Biochemist: The target is D-alanine--D-alanine ligase.

Target sequence: MKLAILFGGNSYEHEISIVSAVVLKKVINTDLTFIFCDEKRRFYLIPSEKMNSKTFSGGAYQKEKELFLRQKAFYHKSLWSEKNLNLDCVINLIHGRDGEDGKIASLLEFFDIKFIGPRVEASVLSFNKEFTKLYAQSVGVKTLDYQMLRKSQKQDFTAHFPCILKPARLGSSIGISIAKNEKELDYAKDVGFEFDTDILVEDFKSNIKEYNLAGCMIKDEFIFSIIEEPKKKEFLDFEQKYLSFSGHNELIEADLSEELKQKLKDNFAKIYNPLFKGALIRCDFFILDNEVYLNEINPNPGSLANYLFKDFNKIIEQLALSIESEKKIKITYEFLHSINGQKGKL

Starting minibinder sequence: MEWKDLTTEEVLEEGRKFYEEVRKEFGIKSEERKKKYEWNLEGLEEIFLHLGVKRAMAAVEKVNDNIQVFRVQMKSARGNLVEARFIVAKD

Co-folded model of the target and the binder:
């Protein structure tokens, strides 16, 4: 099986995506092809031995083979030929803008290139925080109460302090602020509005129990990770990517009743099915008063959340094999030929 | 568990010390596990370079009698938040 890692992109998480690729290079046993997408959205074939910081930060990657797309393929050009990479599946590791907002999904779907990652609809619904709230409600999953602030509108503030302000369409923590009072709120709004015209506001609960669950669906069956309770410090409690060099022997499971574990899995399934088929996602949940609330959907989790699975390599291989090509449509001009045939002889 | 604000060189040294202390405590003698841990720790050095990190927060967590974790929390030069973890479990 020939798997490719697609990483980089024109996003604030460009370097995180590179690091995710470096981590998966160490974790995945199958030989990998590395496809770097630079900030100008050009694609380059990076030799495995050149997956180092000098290649990217110094611009040396531009000397590597540039890649282009056509139906079902990435390929490179030479003076005398074009070479198809003959990939079985592409893993989308581009984080934030480009990778999670639907751009990469749309591009790969348009050319019918098989990939692990959210499709266009799932990307849009998980990237825009307002749409995530609406989607969760539509499938019967609770979220914390929220208010949307729009740059173009004057609105009464209805949230409580302390509160957290999140730009609606930003896959980075850079634009996120916590406001403890009305004076801090004005500043936090100015910061958020530099990144998006719409800001999601929630009550900030510093002592809320948070739990992460990753998974995917293969052959109509869910594969779930262990459930983890992340350890956090200060602002690192929110909107971060976890890159882990875990030992393969032990996983750190959250201390939860079987009832709560099942509630988390049930809520994950409601979020996932069928919208996220083809992706290995991580959902971040809160538990408050024995009730599960969705905090965030991570459709391209950092290093594909490999640290939450004991048999990650097998799972990735099975998921890749489950990806189907688009059904063919036969395009015919029979109606036109029929019209012409009516004027036949004489 | 106590977080320390360290340079990247100090974090790598703390990571090496962590493994030696836990290995002795757990009775781990495997050269293969040691080589794997060292290989992973080299990966952290690469991460520091890729992300432009010069300082990070490091801590050792004793999860239970059978599991200890070296945790490294960092902020990239662009402002992205990242955690690296090194888990060592008793056989």
């Amino acid at each position: 099986m020939k798997l490719a890692i697609l990483f980089g992109g024109n996003s604030y998480e460009h370097e995180i995506s590179i690091v995710s690729a470096v981590v998966l290079k160490k974790v995945i046993n199958t030989d990998l092809t590395f496809i770097f997408c630079d900030e100008k959205r050009r694609f380059y074939l990076i030799p495995s031995e050149k997956m180092n910081s000098k290649t990217f930060s110094g611009g040396a990657y531009q000397k590597e083979k540039e890649l282009f797309l056509r139906q079902k393929a990435f390929y490179h050009k030479s003076l005398w030929s074009e070479k198809n990479l003959n990939l079985d599946c592409v893993i989308n590791l581009i984080h934030g803008r480009d990778g999670e907002d639907g751009k990469i999904a749309s591009l790969l779907e348009f050319f019918d290139i098989k990939f692990i990652g959210p499709r266009v609809e799932a990307s849009v619904l998980s990237f825009n925080k307002e749409f995530t709230k609406l989607y969760a409600q539509s499938v019967g999953v609770k979220t914390l109460d929220y208010q949307m602030l729009r740059k173009s509108q004057k609105q009464d503030f209805t949230a409580h302090f302390p509160c957290i302000l999140k730009p609606a369409r930003l896959g980075s923590s850079i634009g996120i602020s916590i406001a403890k009072n009305e004076k801090e709120l004005d500043y936090a709004k100015d910061v958020g509005f530099e990144f998006d015209t719409d800001i999601l506001v929630e009550d900030f609960k510093s002592n809320i129990k948070e739990y992460n669950l990753a998974g995917c669906m293969i052959k109509d069956e869910f594969i779930f990770s262990i459930i983890e309770e992340p350890k956090k410090k200060e602002f690192l409690d929110f909107e971060q990517k976890y890159l882990s060099f875990s030992g393969h022997n032990e996983l750190i499971e959250a201390d939860l009743s079987e009832e709560l574990k099942q509630k988390l899995k049930d809520n994950f399934a409601k979020i996932y099915n069928p919208l996220f088929k083809g992706a290995l996602i991580r959902c971040d949940f809160f538990i408050l008063d024995n009730e599960v609330y969705l905090n965030e959907i991570n459709p391209n989790p950092g290093s594909l959340a490999n640290y939450l699975f004991k048999d990650f390599n097998k799972i990735i291989e099975q998921l890749a094999l489950s990806i189907e090509s688009e059904k063919k449509i036969k395009i015919t001009y029979e109606f036109l030929h029929s019209i012409n045939g009516q004027k036949g002889k004489l | 568990m106590e977080w320390k604000d360290l340079t990247t060189e100090e974090v790598l040294e703390e990571g090496r010390k962590f493994y030696e202390e836990v290995r002795k405590e757990f009775g781990i003698k495997s050269e293969e596990r040691k080589k794997k841990y060292e290989w992973n720790l080299e990966g952290l050095e690469e991460i520091f370079l890729h992300l432009g990190v010069k300082r990070a927060m490091a801590a050792v967590e004793k999860v239970n009698d059978n599991i200890q974790v070296f945790r490294v929390q960092m902020k990239s030069a662009r402002g992205n938040l990242v955690e690296a973890r090194f888990i060592v479990a008793k056989d």

All structures and binding effects here are computed rather than measured, and may be mistaken.

What does Glu46→Val + Asn80→Lys + Glu83→Tyr do to the binder in the first trial?

Structural biologist: Predicted affinity decreases sharply. In the starting binder, Glu46 in helix 2 only grazes target Val22. In strand 4, Asn80 hydrogen-bonds to the target's Ser172 and Tyr12 backbone, while Glu83 lies against target Tyr242 and pairs its backbone with target Leu243. The variant cannot be placed reliably. Losing the asparagine's hydrogen bonds may matter, but no single mutation can be blamed.

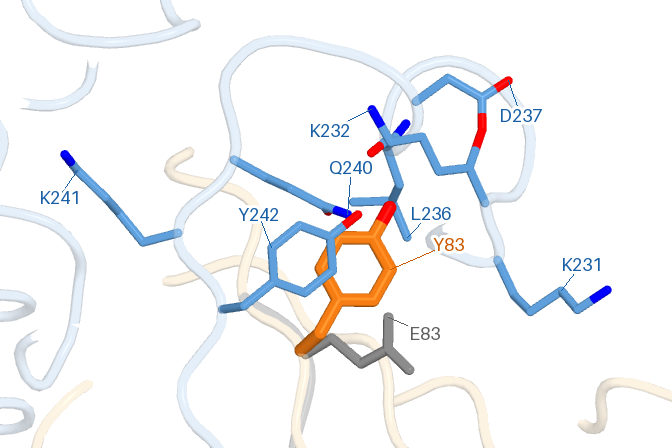
Glu83→Tyr overlaid on the starting pose near target Gln240, Lys241 and Tyr242, with the old side chain gray, the new one orange and target residues blue. The close-ups each come from a single predicted structure, whose polar contacts are dashed; the discussion ignores those that don't recur across predictions.

Biochemist: What about Trp39→Glu?

Structural biologist: On the starting design, it is predicted to be very harmful. Binder Trp39, in helix 2, rests against target Lys26. Glutamate could in principle pair with that lysine, yet no dependable binding mode emerges. The old contact alone does not explain so large an effect.

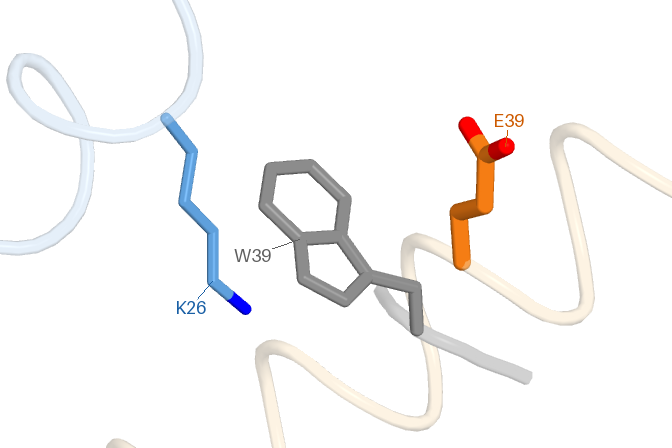
Trp39→Glu beside target Lys26.

Biochemist: How does Val82→Arg fare?

Structural biologist: It brings a large decrease in predicted affinity. Binder Val82, in strand 4, makes a nonpolar contact with target Leu243. The variant's placement is uncertain, so I can only infer that a long, charged side chain fits poorly where the compact valine sits.

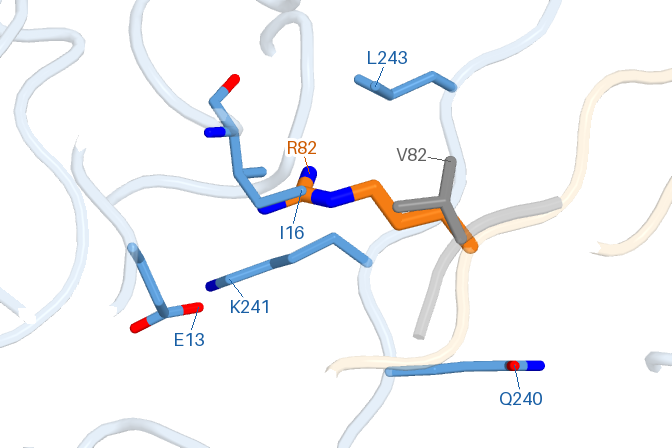
Val82→Arg overlaid on the starting pose, near target Glu13, Ile16 and Leu243.

Biochemist: And Phe86→Tyr?

Structural biologist: This is predicted to be strongly harmful. Binder Phe86, also in strand 4, meets target Phe245, and with tyrosine there is no trustworthy model of the complex. The only addition is a hydroxyl, which may lack room or a hydrogen-bond partner.

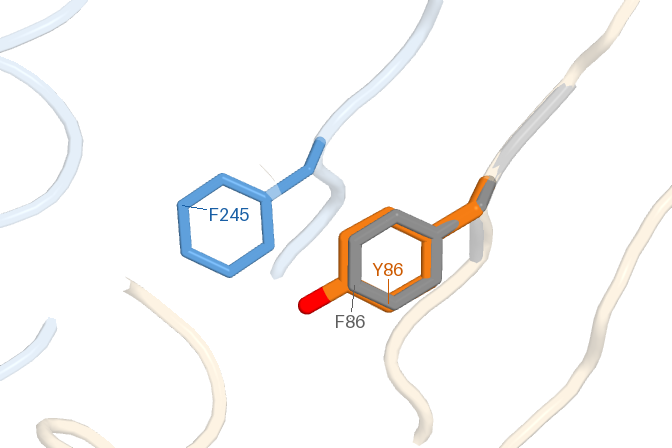
Phe86→Tyr overlaid on the starting pose, beside target Phe245.

Biochemist: What happens with Asn40→Asp?

Structural biologist: Predicted affinity decreases steeply, so the starting design remains the current lead. Binder Asn40 contacts target Phe245 from helix 2. Aspartate has nearly the same shape, which suggests that a negative charge is unwelcome beside this ring, though the variant gives no reliable pose to inspect.

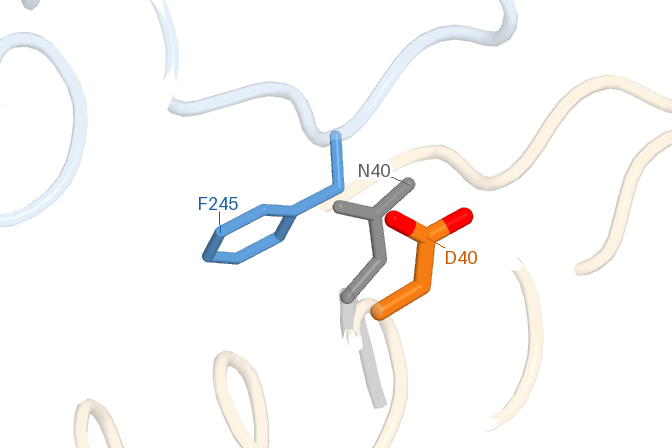
Asn40→Asp overlaid on the starting pose, next to target Phe245.

Biochemist: What does His50→Ile do?

Structural biologist: Predicted affinity increases greatly, and this becomes the current lead. Binder His50, in helix 2, touches target Ile18, Val19, Val22, Asn52, Ser53 and Phe56. Isoleucine keeps Ile18, Val19 and Ser53 and adds target Glu15. Meanwhile, binder Glu46 gains contact with target Asn52 and hydrogen bonds to the side chain and backbone of target Ser53. A branched hydrocarbon probably suits this nonpolar helix surface better than a polar ring, and may leave Glu46 room to settle.

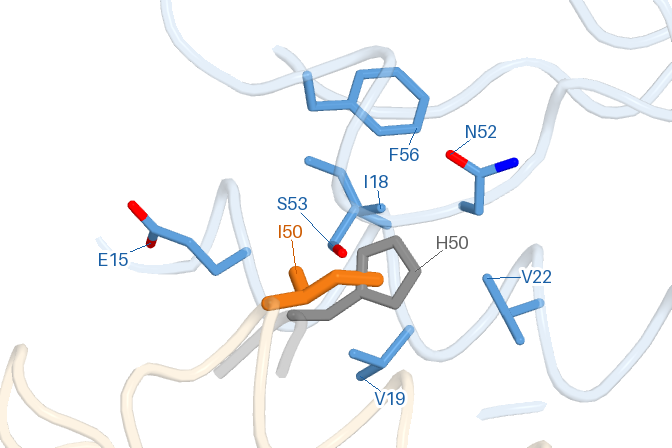
His50→Ile among target Glu15, Ile18, Val19, Asn52 and Ser53.

Biochemist: On that background, how does Trp39→Glu + Ile67→Thr + Leu81→Arg compare?

Structural biologist: Predicted affinity is about the same, and the mutations are not kept. Binder Glu39 only brushes target Lys26, and Thr67, in strand 3, loses isoleucine's contact with target Glu250. In strand 4, Arg81 retains leucine's backbone pairing with target Lys241, adding a salt bridge to target Asp237 and a hydrogen bond to the target's Leu236 backbone. Gains may offset losses. Trp39→Glu is tolerated in this company, so its effect appears to depend on the surrounding sequence.

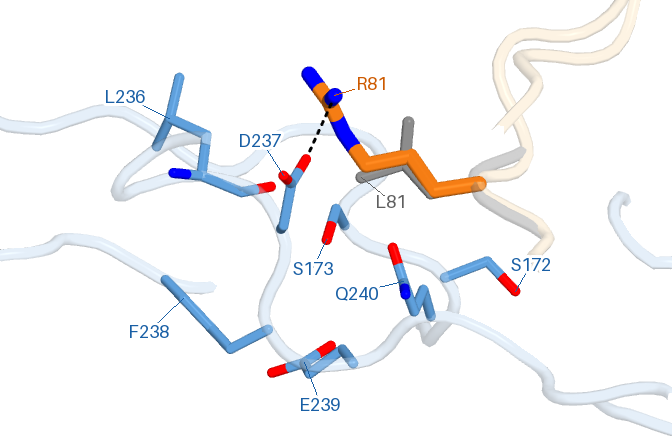
Leu81→Arg near target Ser173, Leu236, Asp237 and Gln240.

Biochemist: What about Leu81→Asp by itself?

Structural biologist: It is predicted to be harmless, with no gain to carry forward. Binder Asp81 gives up leucine's packing against target Ser173 and Phe238 but hydrogen-bonds to the backbone of target Asp237 and Phe238. It also sits near the like charge of Asp237, which a new salt bridge from binder Lys75 may offset.

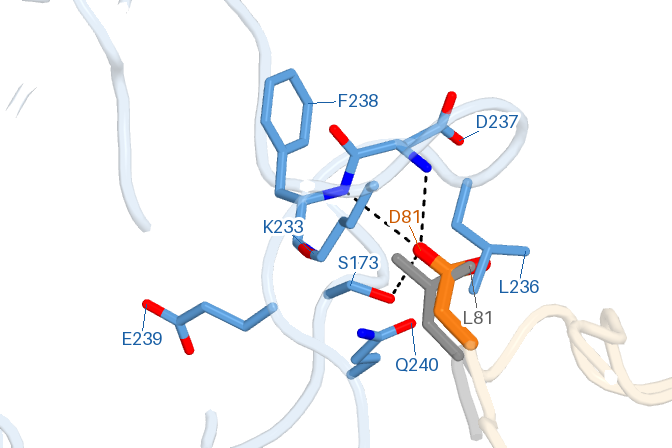
Leu81→Asp beside target Leu236, Asp237, Phe238 and Gln240.

Biochemist: How does the trial of Leu44→Tyr + Leu51→Ser + Glu83→Arg turn out?

Structural biologist: The combination is predicted to be very harmful. In the current lead's helix 2, Leu44 skims target Phe245, and Leu51 covers target Glu15, Ile16 and Val19. Binder Glu83 lies against target Tyr242, with backbone bonds to target Lys241 and Leu243. Serine would plausibly leave the helix patch exposed, but the variant has no clear placement and the three effects cannot be separated.

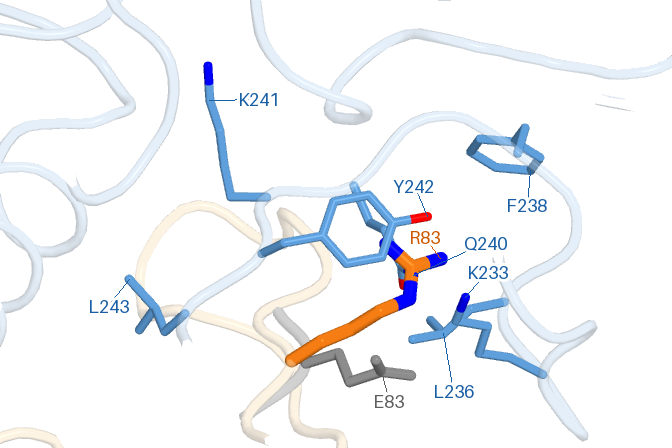
Glu83→Arg overlaid on the current lead's pose, near target Gln240, Lys241, Tyr242 and Leu243.

Biochemist: And Gly43→Tyr?

Structural biologist: Predicted affinity hardly moves, so the current lead stands. Binder Gly43, in helix 2, makes only glancing contact with target Lys26 and Phe245. Tyrosine leans on both and reaches target Val22, but other interactions disappear, including a backbone hydrogen bond between binder Trp39 and target Lys26. There seems to be room for a ring here, without a net benefit.

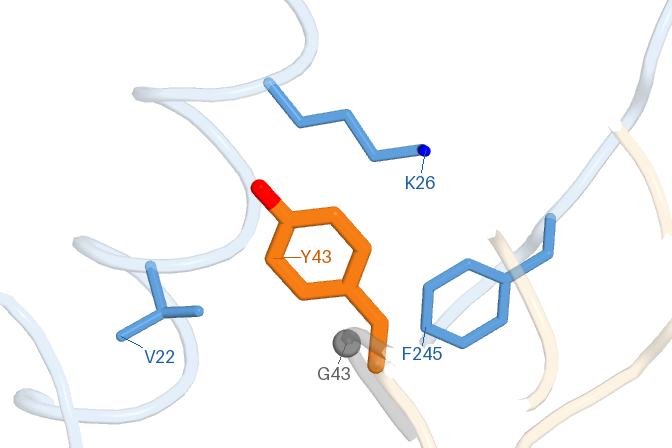
Gly43→Tyr with target Val22, Lys26 and Phe245.

Biochemist: What is the effect of Leu81→Tyr?

Structural biologist: It is predicted to be neutral and is not kept. Like leucine, binder Tyr81 touches target Ser173, Leu236 and Gln240, though it loses Phe238. The backbone bond to target Lys241 survives with arginine, aspartate and tyrosine alike, which may explain this position's tolerance.

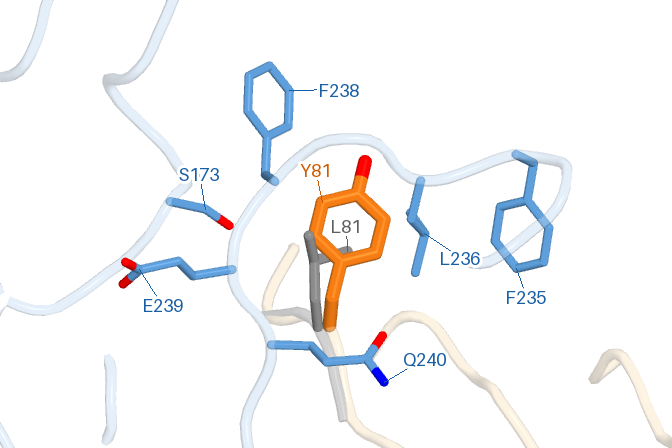
Leu81→Tyr near target Ser173, Leu236, Phe238 and Gln240.

Biochemist: How about Asn40→Ile + Gly43→Ile + Glu46→Thr?

Structural biologist: Together they leave predicted affinity essentially unchanged, and the current lead stays. Binder Ile40 preserves the contact with target Phe245, while Ile43 reaches both that ring and target Lys26. Binder Thr46 loses glutamate's hydrogen bonds to target Ser53. Added nonpolar contact along helix 2 may compensate for the lost polar interactions.

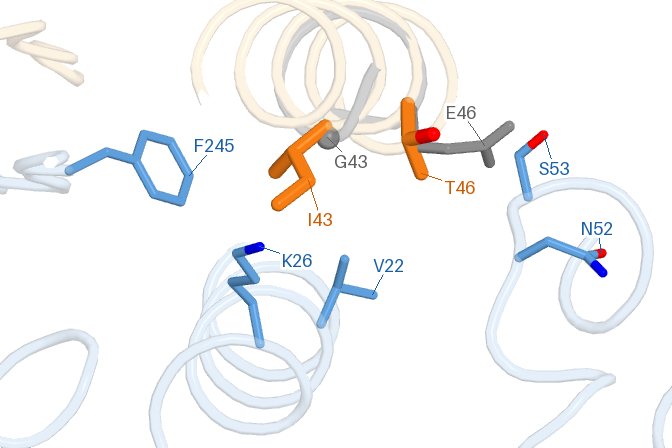
Glu46→Thr and Gly43→Ile with target Val22, Lys26, Asn52, Ser53 and Phe245.

Biochemist: What follows from Met57→Glu + Gly79→Ile + Arg85→Val?

Structural biologist: Predicted affinity decreases markedly. In binder strand 2, Glu57 trades methionine's contact with target Phe235 for a salt bridge to target Lys233. In strand 4, Ile79 loses glycine's backbone hydrogen bond to target Ser173. Binder Val85 loses arginine's salt bridge to target Glu228, its contact with target Tyr307 and its backbone pairing with target Leu243 and Phe245. Binder Asn80 also sheds its hydrogen bonds. Strand 4 appears to loosen at both sites, although the trial isolates no single cause.

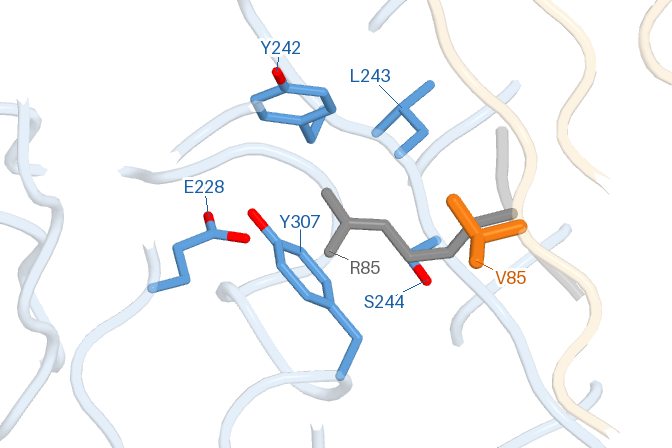
Arg85→Val near target Glu228, Leu243, Ser244 and Tyr307.

Biochemist: And Trp39→Glu + Gly43→Leu + Gln73→Leu?

Structural biologist: This set is predicted to be helpful and becomes the current lead. Binder Leu43 settles against target Lys26 and Phe245, which glycine scarcely reaches, while Glu39 has no lasting target contact. In strand 3, Leu73 keeps glutamine's contact with target Leu236 but drops Lys233. Binder Glu83 gains a hydrogen bond to target Gln240, and binder Ala84 meets target Phe245, although binder Gly79 loses its bond to target Ser173. The leucines may improve nonpolar packing, but the credit belongs to the set, since other trials that fill position 43 bring no gain.

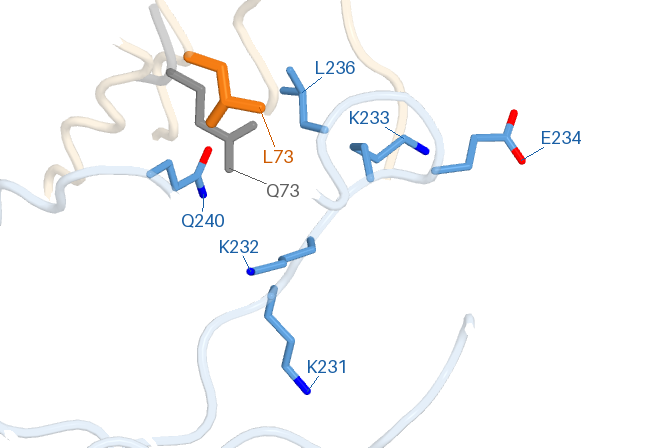
Gln73→Leu beside target Lys231, Lys233 and Leu236.

Biochemist: What does Ile87→Val do on that background?

Structural biologist: There is little change in predicted affinity, so isoleucine stays. In binder strand 4, valine keeps the backbone bond to target Phe245 and touches target Glu250 in place of Ile252. Either branched side chain seems to support the strand pairing.

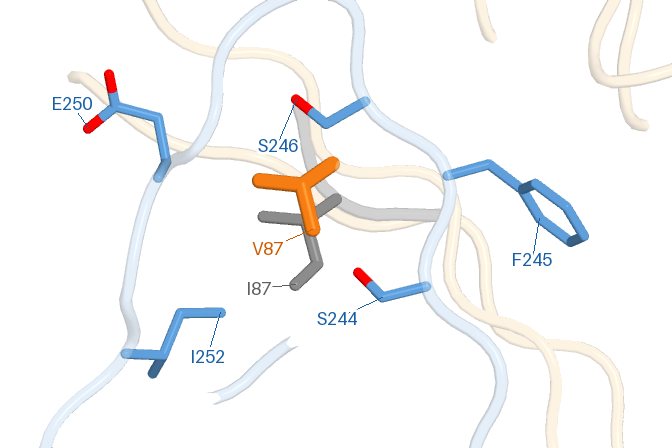
Ile87→Val near target Phe245, Glu250 and Ile252.

Biochemist: Which design ranks highest overall?

Structural biologist: The one carrying Trp39→Glu + Gly43→Leu + His50→Ile + Gln73→Leu. Its predicted affinity is far above that of the start, and its interface is modelled with confidence.

Its sequence is: MEWKDLTTEEVLEEGRKFYEEVRKEFGIKSEERKKKYEENLELLEEIFLILGVKRAMAAVEKVNDNIQVFRVLMKSARGNLVEARFIVAKD

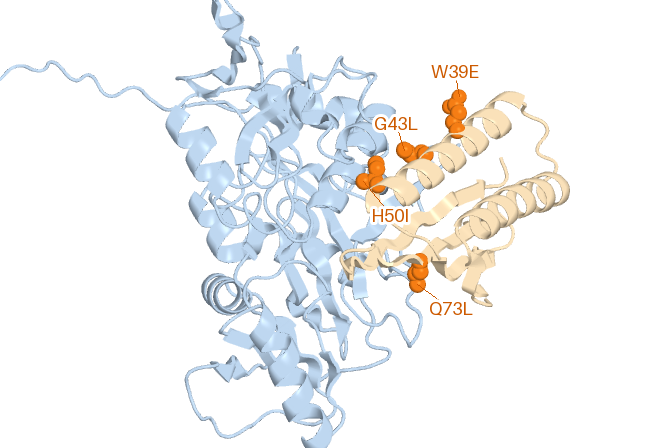
The whole final complex, with the target pale blue, the binder pale orange and the side chains that differ from the start as orange spheres.

Biochemist: So what does this target want from a binder?

Structural biologist: The predictions favor a binder strand whose backbone, at positions 81, 83, 85 and 87, pairs with target Lys241, Leu243 and Phe245. Binder position 81 accepts varied side chains, and 87 takes isoleucine or valine. Polar anchors accompany the pairing: binder Arg85 with target Glu228, binder Arg78 with target Glu15, and binder Asn80 with target Tyr12 and Ser172.

They also favor nonpolar cover beside that strand. Binder Ile47, Ile50 and Leu51 sit on the target helix around Val19, with isoleucine at 50 giving the clearest single gain, and binder Glu46 hydrogen-bonds to nearby target Ser53. Binder Val82 meets target Leu243, binder Leu73 meets target Leu236, and the binder's uncharged Asn40, Leu43, Ala84 and Phe86 surround target Phe245.

The predictions argue against aspartate at binder position 40, arginine at 82 and tyrosine at 86, all of which add charge or polarity near that nonpolar patch. They also disfavor replacing binder Leu51, Asn80 or Arg85, though that evidence comes only from combined mutations.